# A minibinder against a Pseudomonas zinc-finger protein

The target was a putative zinc-finger domain-containing protein from Pseudomonas.

Target sequence: MLNCRELVARSSDYIDGQLGVVQRLGVRQHLLICPHCRRFLAQLNLTREVFRQLSEPAPDGDENLAELLARARHESP

Starting binder: QSVYDILRIKLTAILNDDSLSPNEQIDLVEDAIEEAERKHPEKAEAANFAKQMVSEFRKLYEKSSKSRAKFKIMLSVLINNILKFFA

Structure prediction before any mutation:
């Protein structure tokens, strides 16, 4: 069974769609049972998306960026 | 008192230090995480999540336009995400 350290190591490739079927299913199974890894992956996705939006000069991207930043700030303790 | 409070103070100081280059700020953030891990081994899982987040942030920064204004926004997001792992 995939553990938290293995999930973290594969996280970038999982998000990029670079994992083979077996590893992808293993990551999905772990995410079903581990709230810490679900939170980690959500934060990683959010960070990557905010970076992507800041690099793009699209008007619709600006609206999406404001929403993403508000979500990131709202989840702060 | 808590690891969270210690990190919040350190990471906020790094964010607001205008004398630091972006690469220096990233390095200092990673150093603070590693110090927290050494002093508080029970937080090793949180530190592992935080270090991977810094690794991804570096990759994104290397491919970016390198704007200082955008960098400060992104660093603020990174620091907030790191602190959530230690809360």
């Amino acid at each position: 069974m995939l553990n938290c350290r293995e999930l973290v190591a594969r996280s970038s490739d999982y998000i990029d769609g670079q994992l083979g079927v077996v590893q992808r299913l293993g990551v999905r199974q772990h995410l079903l049972i581990c709230p810490h890894c679900r939170r980690f992956l959500a934060q990683l996705n959010l960070t990557r998306e905010v970076f992507r939006q800041l690099s793009e000069p699209a008007p619709d991207g600006d609206e999406n960026l404001a929403e993403l930043l508000a979500r990131a700030r709202h989840e702060s303790p | 008192q808590s690891v969270y409070d210690i990190l919040r103070i350190k990471l906020t100081a790094i964010l607001n230090d205008d004398s630091l280059s972006p690469n220096e700020q990233i390095d200092l953030v990673e150093d603070a995480i590693e110090e927290a891990e050494r002093k508080h081994p029970e937080k090793a899982e949180a530190a592992n999540f935080a270090k991977q987040m810094v690794s991804e942030f570096r990759k994104l920064y290397e491919k970016s336009s390198k704007s200082r204004a955008k960098f400060k926004i992104m660093l603020s997001v990174l620091i907030n995400n790191i602190l959530k792992f230690f809360a």

All structures and binding effects here were computed rather than measured, so experiments might show something different.

## Polar surfaces and the patch around target Phe51

The first step, S76E, changed a serine in binder helix 4 that had no stable contact with the target. The modelled interface held level, and the starting design remained the running best. The new glutamate lay against target Arg73 and formed a salt bridge with it, while binder Ile73 and Val77 gained contacts with target Leu54 and Ala72, respectively. Water competes for charged groups, which may explain why the bridge added so little.

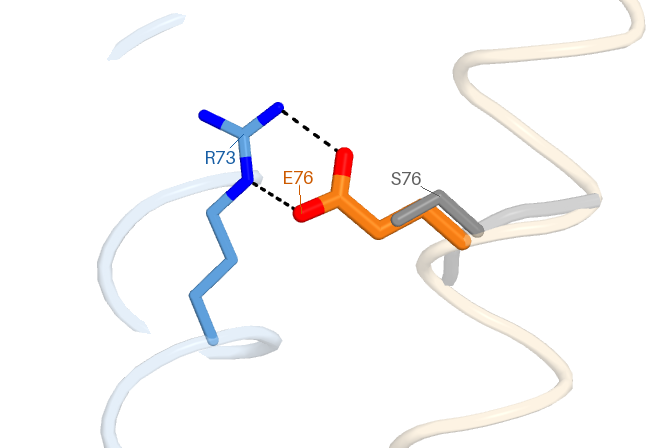
S76E beside target Arg73, with the old side chain in gray, the new one in orange and the target residue in blue. Here and below, any dashes link polar atoms that lie close in one sampled model; the discussion ignores those that don't recur across predictions.

In helix 3, Y61V replaced a tyrosine that grazed target Phe51. This made no real difference to the modelled interface, and the edit was set aside. Valine sat more fully against the Phe51 ring, but that extra contact was apparently of little value.

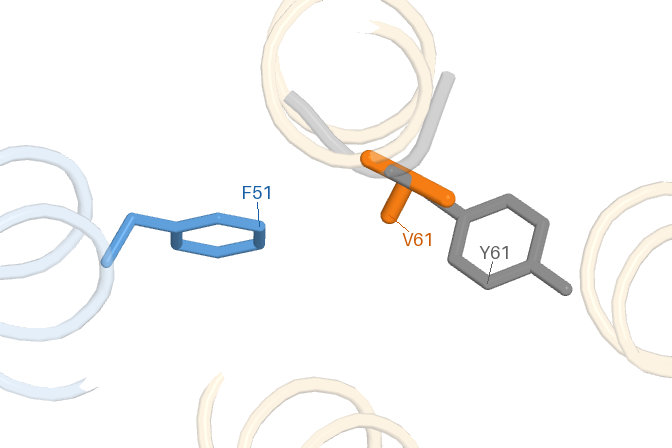
Y61V beside target Phe51.

Next door, L60D removed a leucine that rested against target Arg48 and Phe51. The modelled interface deteriorated, so leucine stayed. The variant could not be placed reliably on the target, leaving its contacts unknown. A short, charged aspartate was probably a poor cover for an aromatic ring and the hydrocarbon stem of an arginine, despite the arginine's opposite charge.

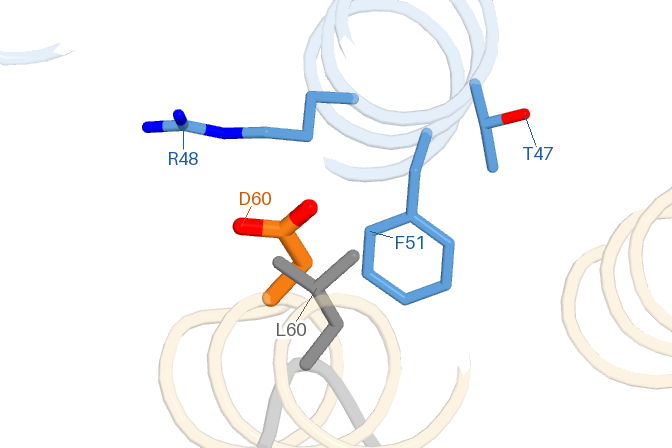
L60D with target Thr47, Arg48 and Phe51.

K59T shortened a helix 3 lysine that only brushed target Ser12. The modelled interface was essentially unchanged, and the edit was not kept. Threonine found no lasting partner on the target, suggesting that the lysine's faint contact had mattered little.

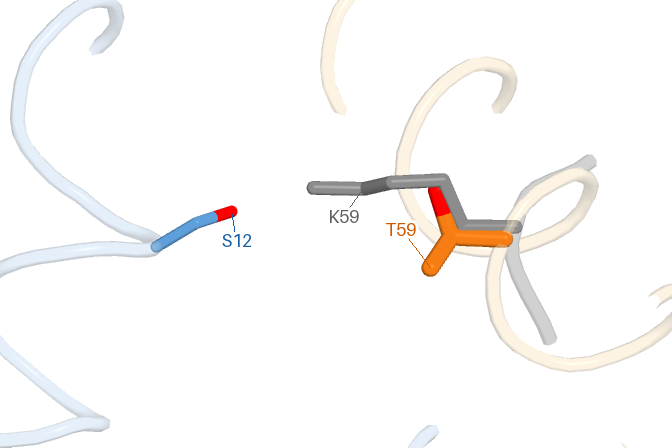
K59T near target Ser12.

## Helix 4 and the margins of the interface

F86Y added a hydroxyl to a helix 4 phenylalanine that had no consistent target contact. The modelled interface neither improved nor deteriorated, and phenylalanine was retained. Tyrosine did not engage the target either, and it presumably preserved whatever the ring did within the binder.

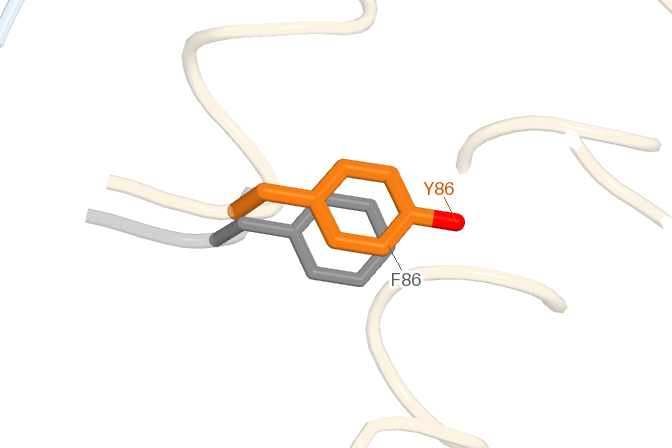
F86Y, with no target residue close enough to be drawn.

K84R altered a helix 4 lysine that lay along target Glu75 and hydrogen-bonded to the backbone of target Ala72 and Glu75. With the modelled interface about the same, the running best stood. Arginine gave up those contacts and brought its positive charge near target Arg39. That this cost so little suggested that the lysine's bonds were dispensable.

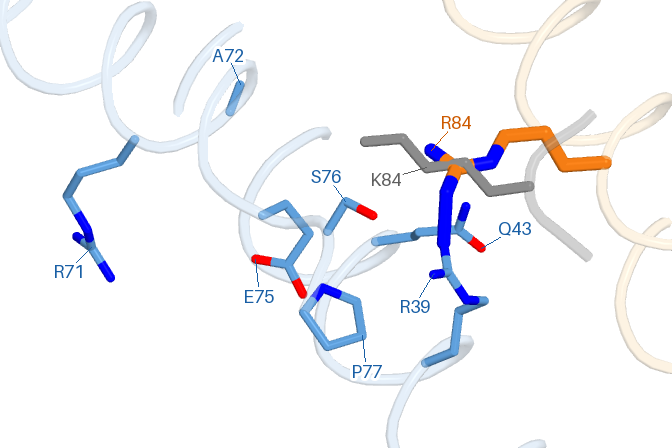
K84R among target residues including Arg39, Ala72 and Glu75.

V77L lengthened a helix 4 valine in light contact with target Thr47, Leu69 and Ala72. No clear change in the modelled interface followed, and valine stayed. Leucine settled against target Val50 and Leu69, a reasonable hydrophobic match, so the contacts did not explain the lack of benefit.

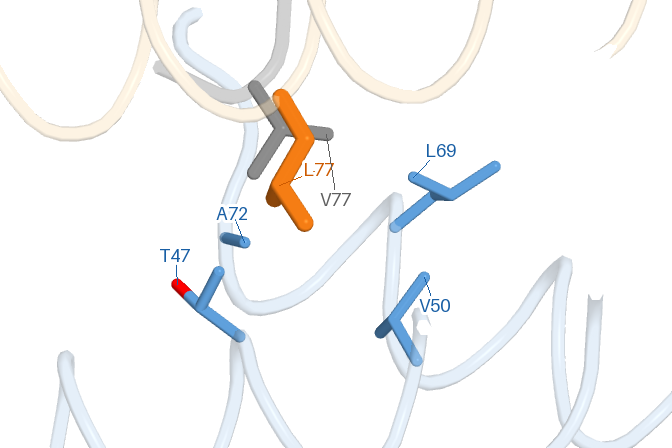
V77L with target Thr47, Val50, Leu69 and Ala72.

F86S put a small polar side chain in place of binder Phe86, which had no regular partner on the target. The modelled interface deteriorated and the edit was dropped. No trustworthy bound arrangement emerged. Since tyrosine had been tolerated here, the aromatic ring may have supported the binder's own fold, helping to hold helix 4 in position.

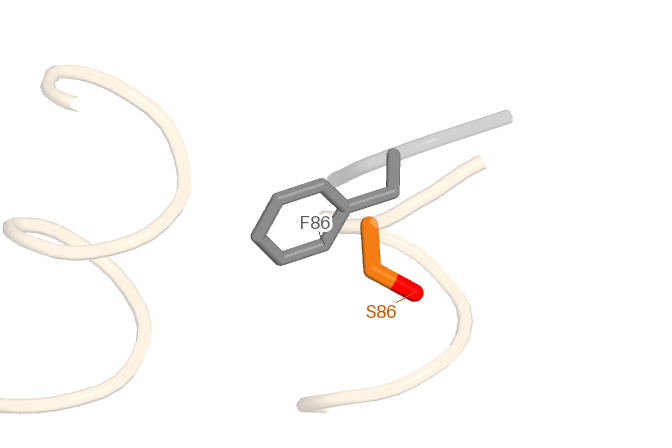
F86S, with no target residue near enough to appear.

Over in helix 1, Y4F removed the hydroxyl from a tyrosine with no persistent target contact. The modelled interface stayed much as it was, and the edit was not adopted. Phenylalanine likewise made no lasting contact, so the hydroxyl seemed unimportant to predicted binding.

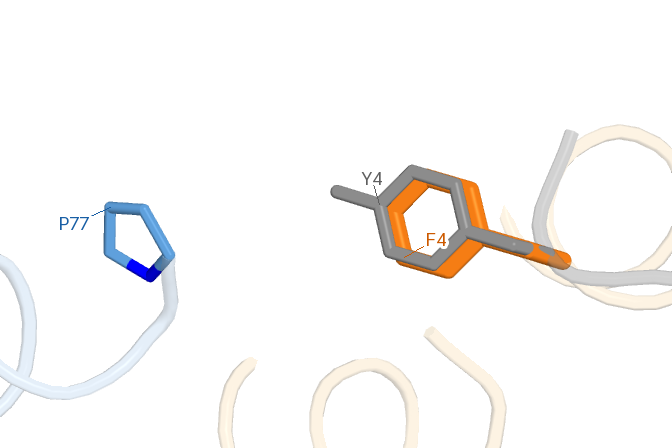
Y4F with target Pro77.

Y61L returned to binder Tyr61 and its glancing contact with target Phe51. The step left the modelled interface level and the running best in place. Like valine, leucine nestled against the ring. With three quite different side chains faring alike, this position appeared permissive.

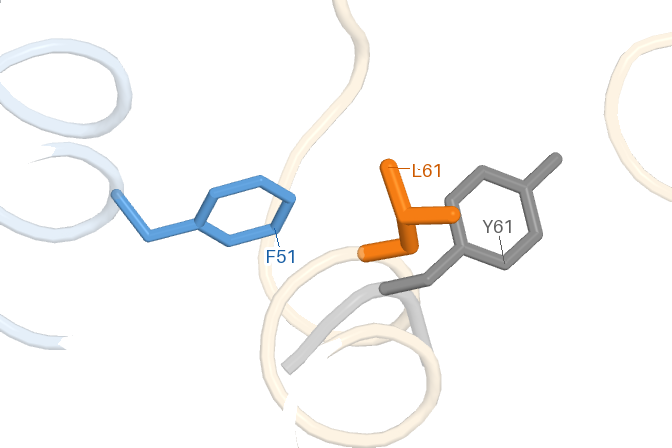
Y61L beside target Phe51.

K59Y placed an aromatic ring where binder Lys59 had skimmed target Ser12. The modelled interface showed little response, and lysine remained. Tyrosine, like threonine, made no stable target contact, as would be expected of a position on the rim of the site.

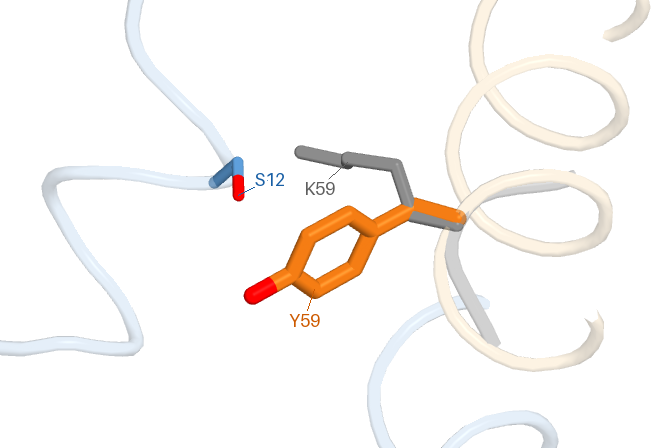
K59Y near target Ser12.

## The ends of helix 3 and the surface around target His36

One step combined N48F and K66L. Binder Asn48, in helix 3, had only just reached target Arg5 and Val8, while binder Lys66, in the loop after that helix, had no settled contact. The modelled interface improved, and both edits entered the running best.

Binder Phe48 now lay against target Arg5 and Val8, and binder Leu66 against target Phe51 and Leu54. Binder Phe49 also gained contact with target Cys4, although binder Glu56 lost its salt bridge to target Arg48. Broader hydrophobic coverage probably outweighed that loss, but neither edit was tested alone, so the credit could not be divided.

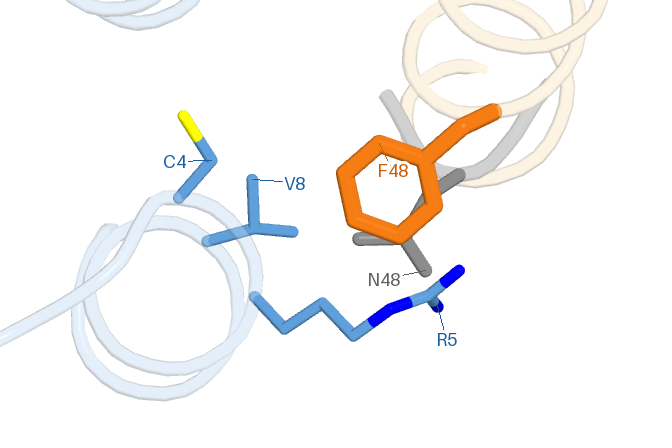
N48F with target Cys4, Arg5 and Val8.

E45L and K84L together replaced two charged residues. In helix 3, binder Glu45 had touched and hydrogen-bonded to target His36. Binder Lys84 had bonded to the backbone of target Ala72 and Glu75 and formed a salt bridge with the latter. The modelled interface held steady, and neither edit was carried forward.

Binder Leu45 still touched target His36, binder Leu84 made a backbone hydrogen bond with target Arg39, and binder Ile73 reached target Leu65. The new contacts may have offset the lost ones, or neither set may have mattered much.

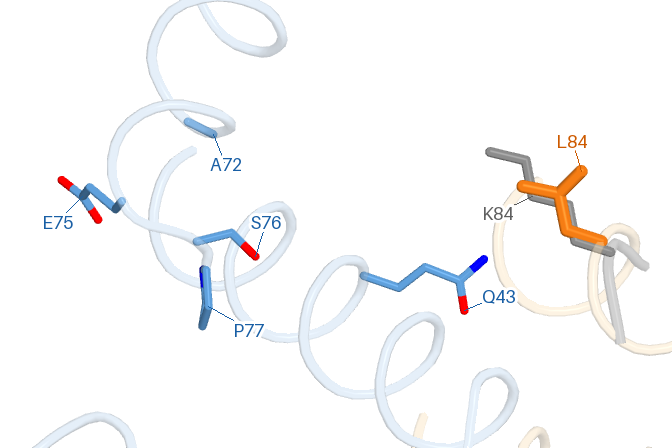
K84L among target residues including Gln43, Ala72 and Glu75.

F85W enlarged a helix 4 ring that sat against target Arg39, Phe40 and Gln43. The modelled interface improved greatly, making this variant the running best. Tryptophan kept those partners, extended to target His36 and hydrogen-bonded to target Gln43. Beside it, binder Lys84 traded its bond to the backbone of target Glu75 for a backbone hydrogen bond with target Arg39. An indole offers both a broad face and an NH donor, which probably suited this mixed aromatic and polar surface.

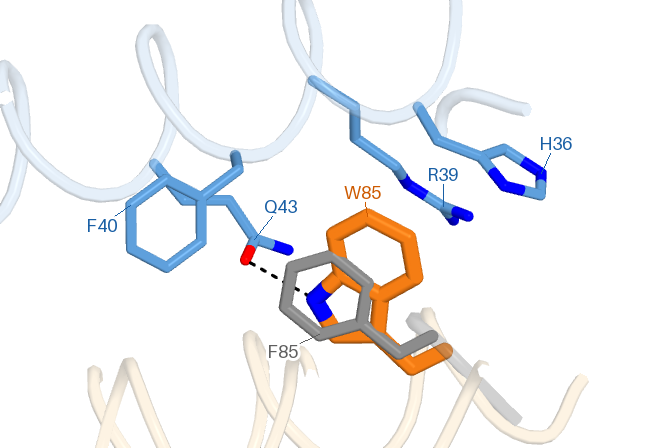
F85W with target His36, Arg39, Phe40 and Gln43.

## Helix 3 along target Val8 and Phe40

F49I changed a helix 3 phenylalanine that spanned target Cys4, Val8, His36, Cys37 and Phe40. The modelled interface deteriorated sharply, and phenylalanine was kept. Isoleucine reached only target Phe40. Its neighbours suffered too: binder Glu45 lost its hydrogen bond to target His36, and binder Gln52 and Met53 lost contact with target Phe40 and Leu44, respectively. The flat ring seemed to seat this stretch of helix in a way that a shorter, branched side chain could not, however hydrophobic.

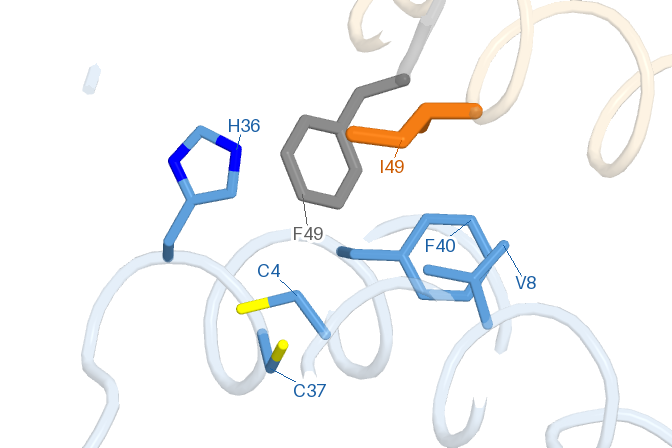
F49I with target Cys4, Val8, His36, Cys37 and Phe40.

M53F and E56W brought two aromatic residues into helix 3. Binder Met53 had fitted against target Phe40, Gln43 and Leu44, while binder Glu56 had touched target Leu44 and hydrogen-bonded to target Ser12. With this pair the modelled interface deteriorated, and both edits were discarded.

Phenylalanine kept the methionine's partners and added target Thr47. Tryptophan met target Leu44, Thr47 and Arg48 but made no bond to Ser12. Binder Val77 gained contact with target Thr47, whereas binder Leu60 lost its contact with target Arg48. Crowding or the missing hydrogen bond may have been responsible, though neither edit could be singled out.

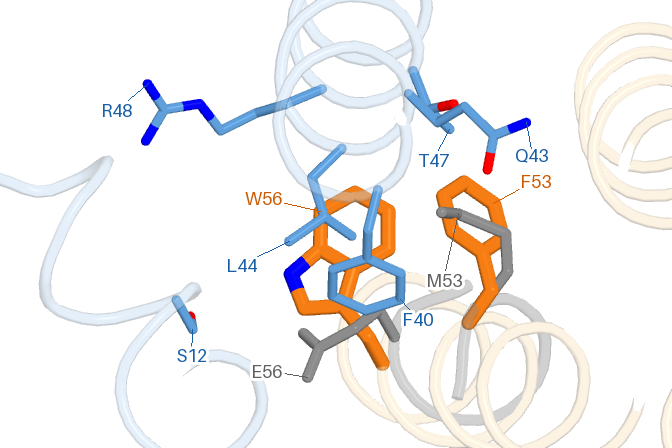
M53F and E56W with target Ser12, Phe40, Gln43, Leu44, Thr47 and Arg48.

Q52L replaced a helix 3 glutamine lying against target Val8 and Phe40. A large deterioration of the modelled interface followed, and the edit was rejected. Leucine touched the same residues, but binder Phe48 lost its contact with target Val8. Leucine branches nearer the backbone than glutamine does, so its bulk may have been awkward in a tight space, even between hydrophobic partners.

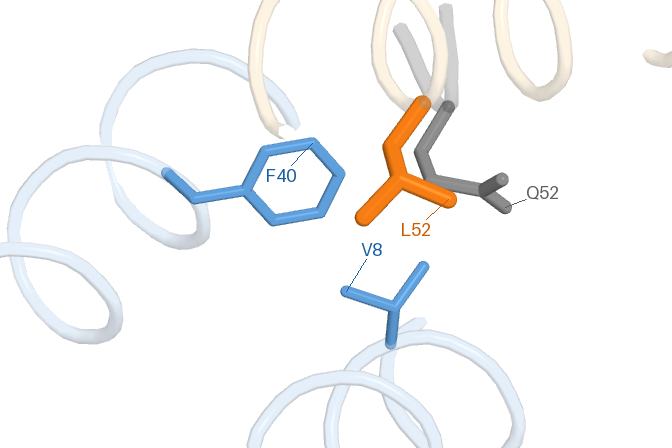
Q52L with target Val8 and Phe40.

F48R was paired with N80S. Binder Phe48 had covered target Arg5 and Val8, and binder Asn80, in helix 4, had made marginal contact with target Ala72 and Arg73. The modelled interface deteriorated markedly, so the running best was unchanged.

The new arginine lost target Val8 and lay against target Arg5, bringing like charges together. The serine touched target Arg73 and hydrogen-bonded to its backbone. Repulsion and lost hydrophobic cover at binder position 48 offered a plausible explanation, but the step did not separate the two edits.

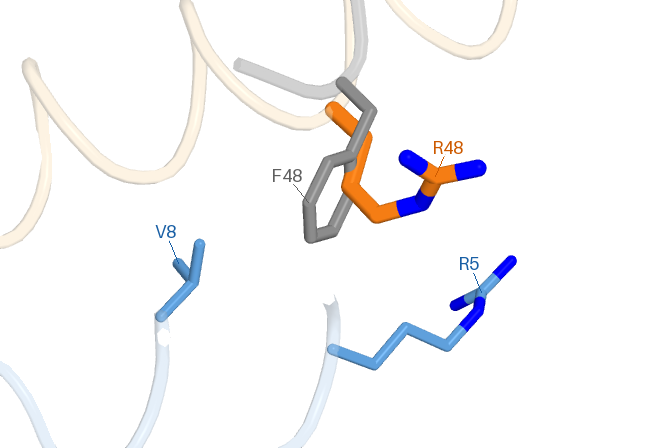
F48R with target Arg5 and Val8.

Q52G removed the side chain of binder Gln52, which had leaned on target Val8 and Phe40. The modelled interface improved, and the variant became the running best. Glycine made only faint contact with those residues, so the contacts alone did not explain the gain. Read alongside Q52L, the result suggested a cramped spot where free space let the surrounding side chains sit more comfortably, despite glycine's usual cost to helix stability.

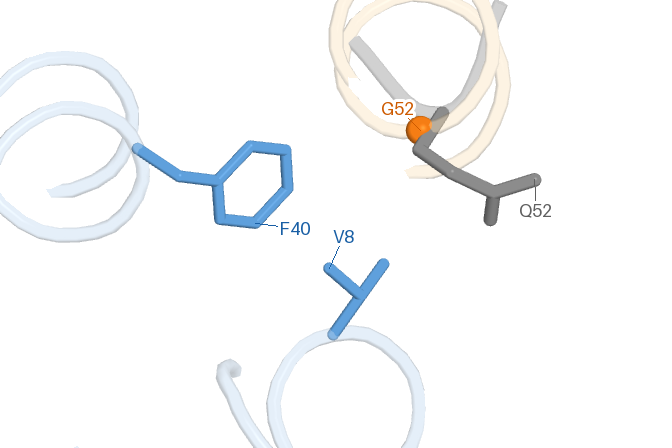
Q52G with target Val8 and Phe40.

## The whole interface

The overall best design carried N48F, Q52G, K66L and F85W. Its modelled interface was greatly improved over that of the start and was predicted with confidence.

Final binder: QSVYDILRIKLTAILNDDSLSPNEQIDLVEDAIEEAERKHPEKAEAAFFAKGMVSEFRKLYEKSSLSRAKFKIMLSVLINNILKWFA

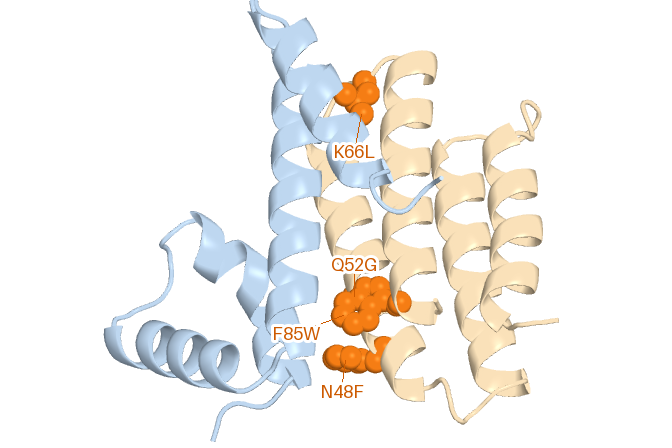
The whole final complex, with the target in pale blue, the binder in pale orange and the side chains that differ from the start as orange spheres.

The predictions favored a largely hydrophobic face on binder helices 3 and 4, with aromatic rings in particular places. The clearest cases were binder Phe49, spanning the patch around target Val8, Cys37 and Phe40, and binder Trp85, which combined broad contact with a hydrogen bond to target Gln43. Binder Phe48 and Leu66, favored as a pair, extended this face at either end, while position 52 did best with glycine.

Around target Phe51 and Leu54, the favored design presented the nonpolar binder residues Phe57, Leu60, Leu66, Ile73 and Met74. It kept a flexible binder Met53 against target Phe40 and Leu44, along with hydrogen bonds from binder Glu56 to target Ser12 and from binder Asn81 to target Thr47. Several of these positions were never varied, so their roles rested on the modelled contacts alone.

The predictions disfavored aspartate at binder position 60, isoleucine at 49, leucine at 52 and serine at 86, as well as the pairs M53F with E56W and F48R with N80S. They were largely indifferent to the edits tried at binder positions 4, 45, 59, 61, 76, 77 and 84. On the whole, they favored side chains shaped to the available space over simply adding bulk or contacts.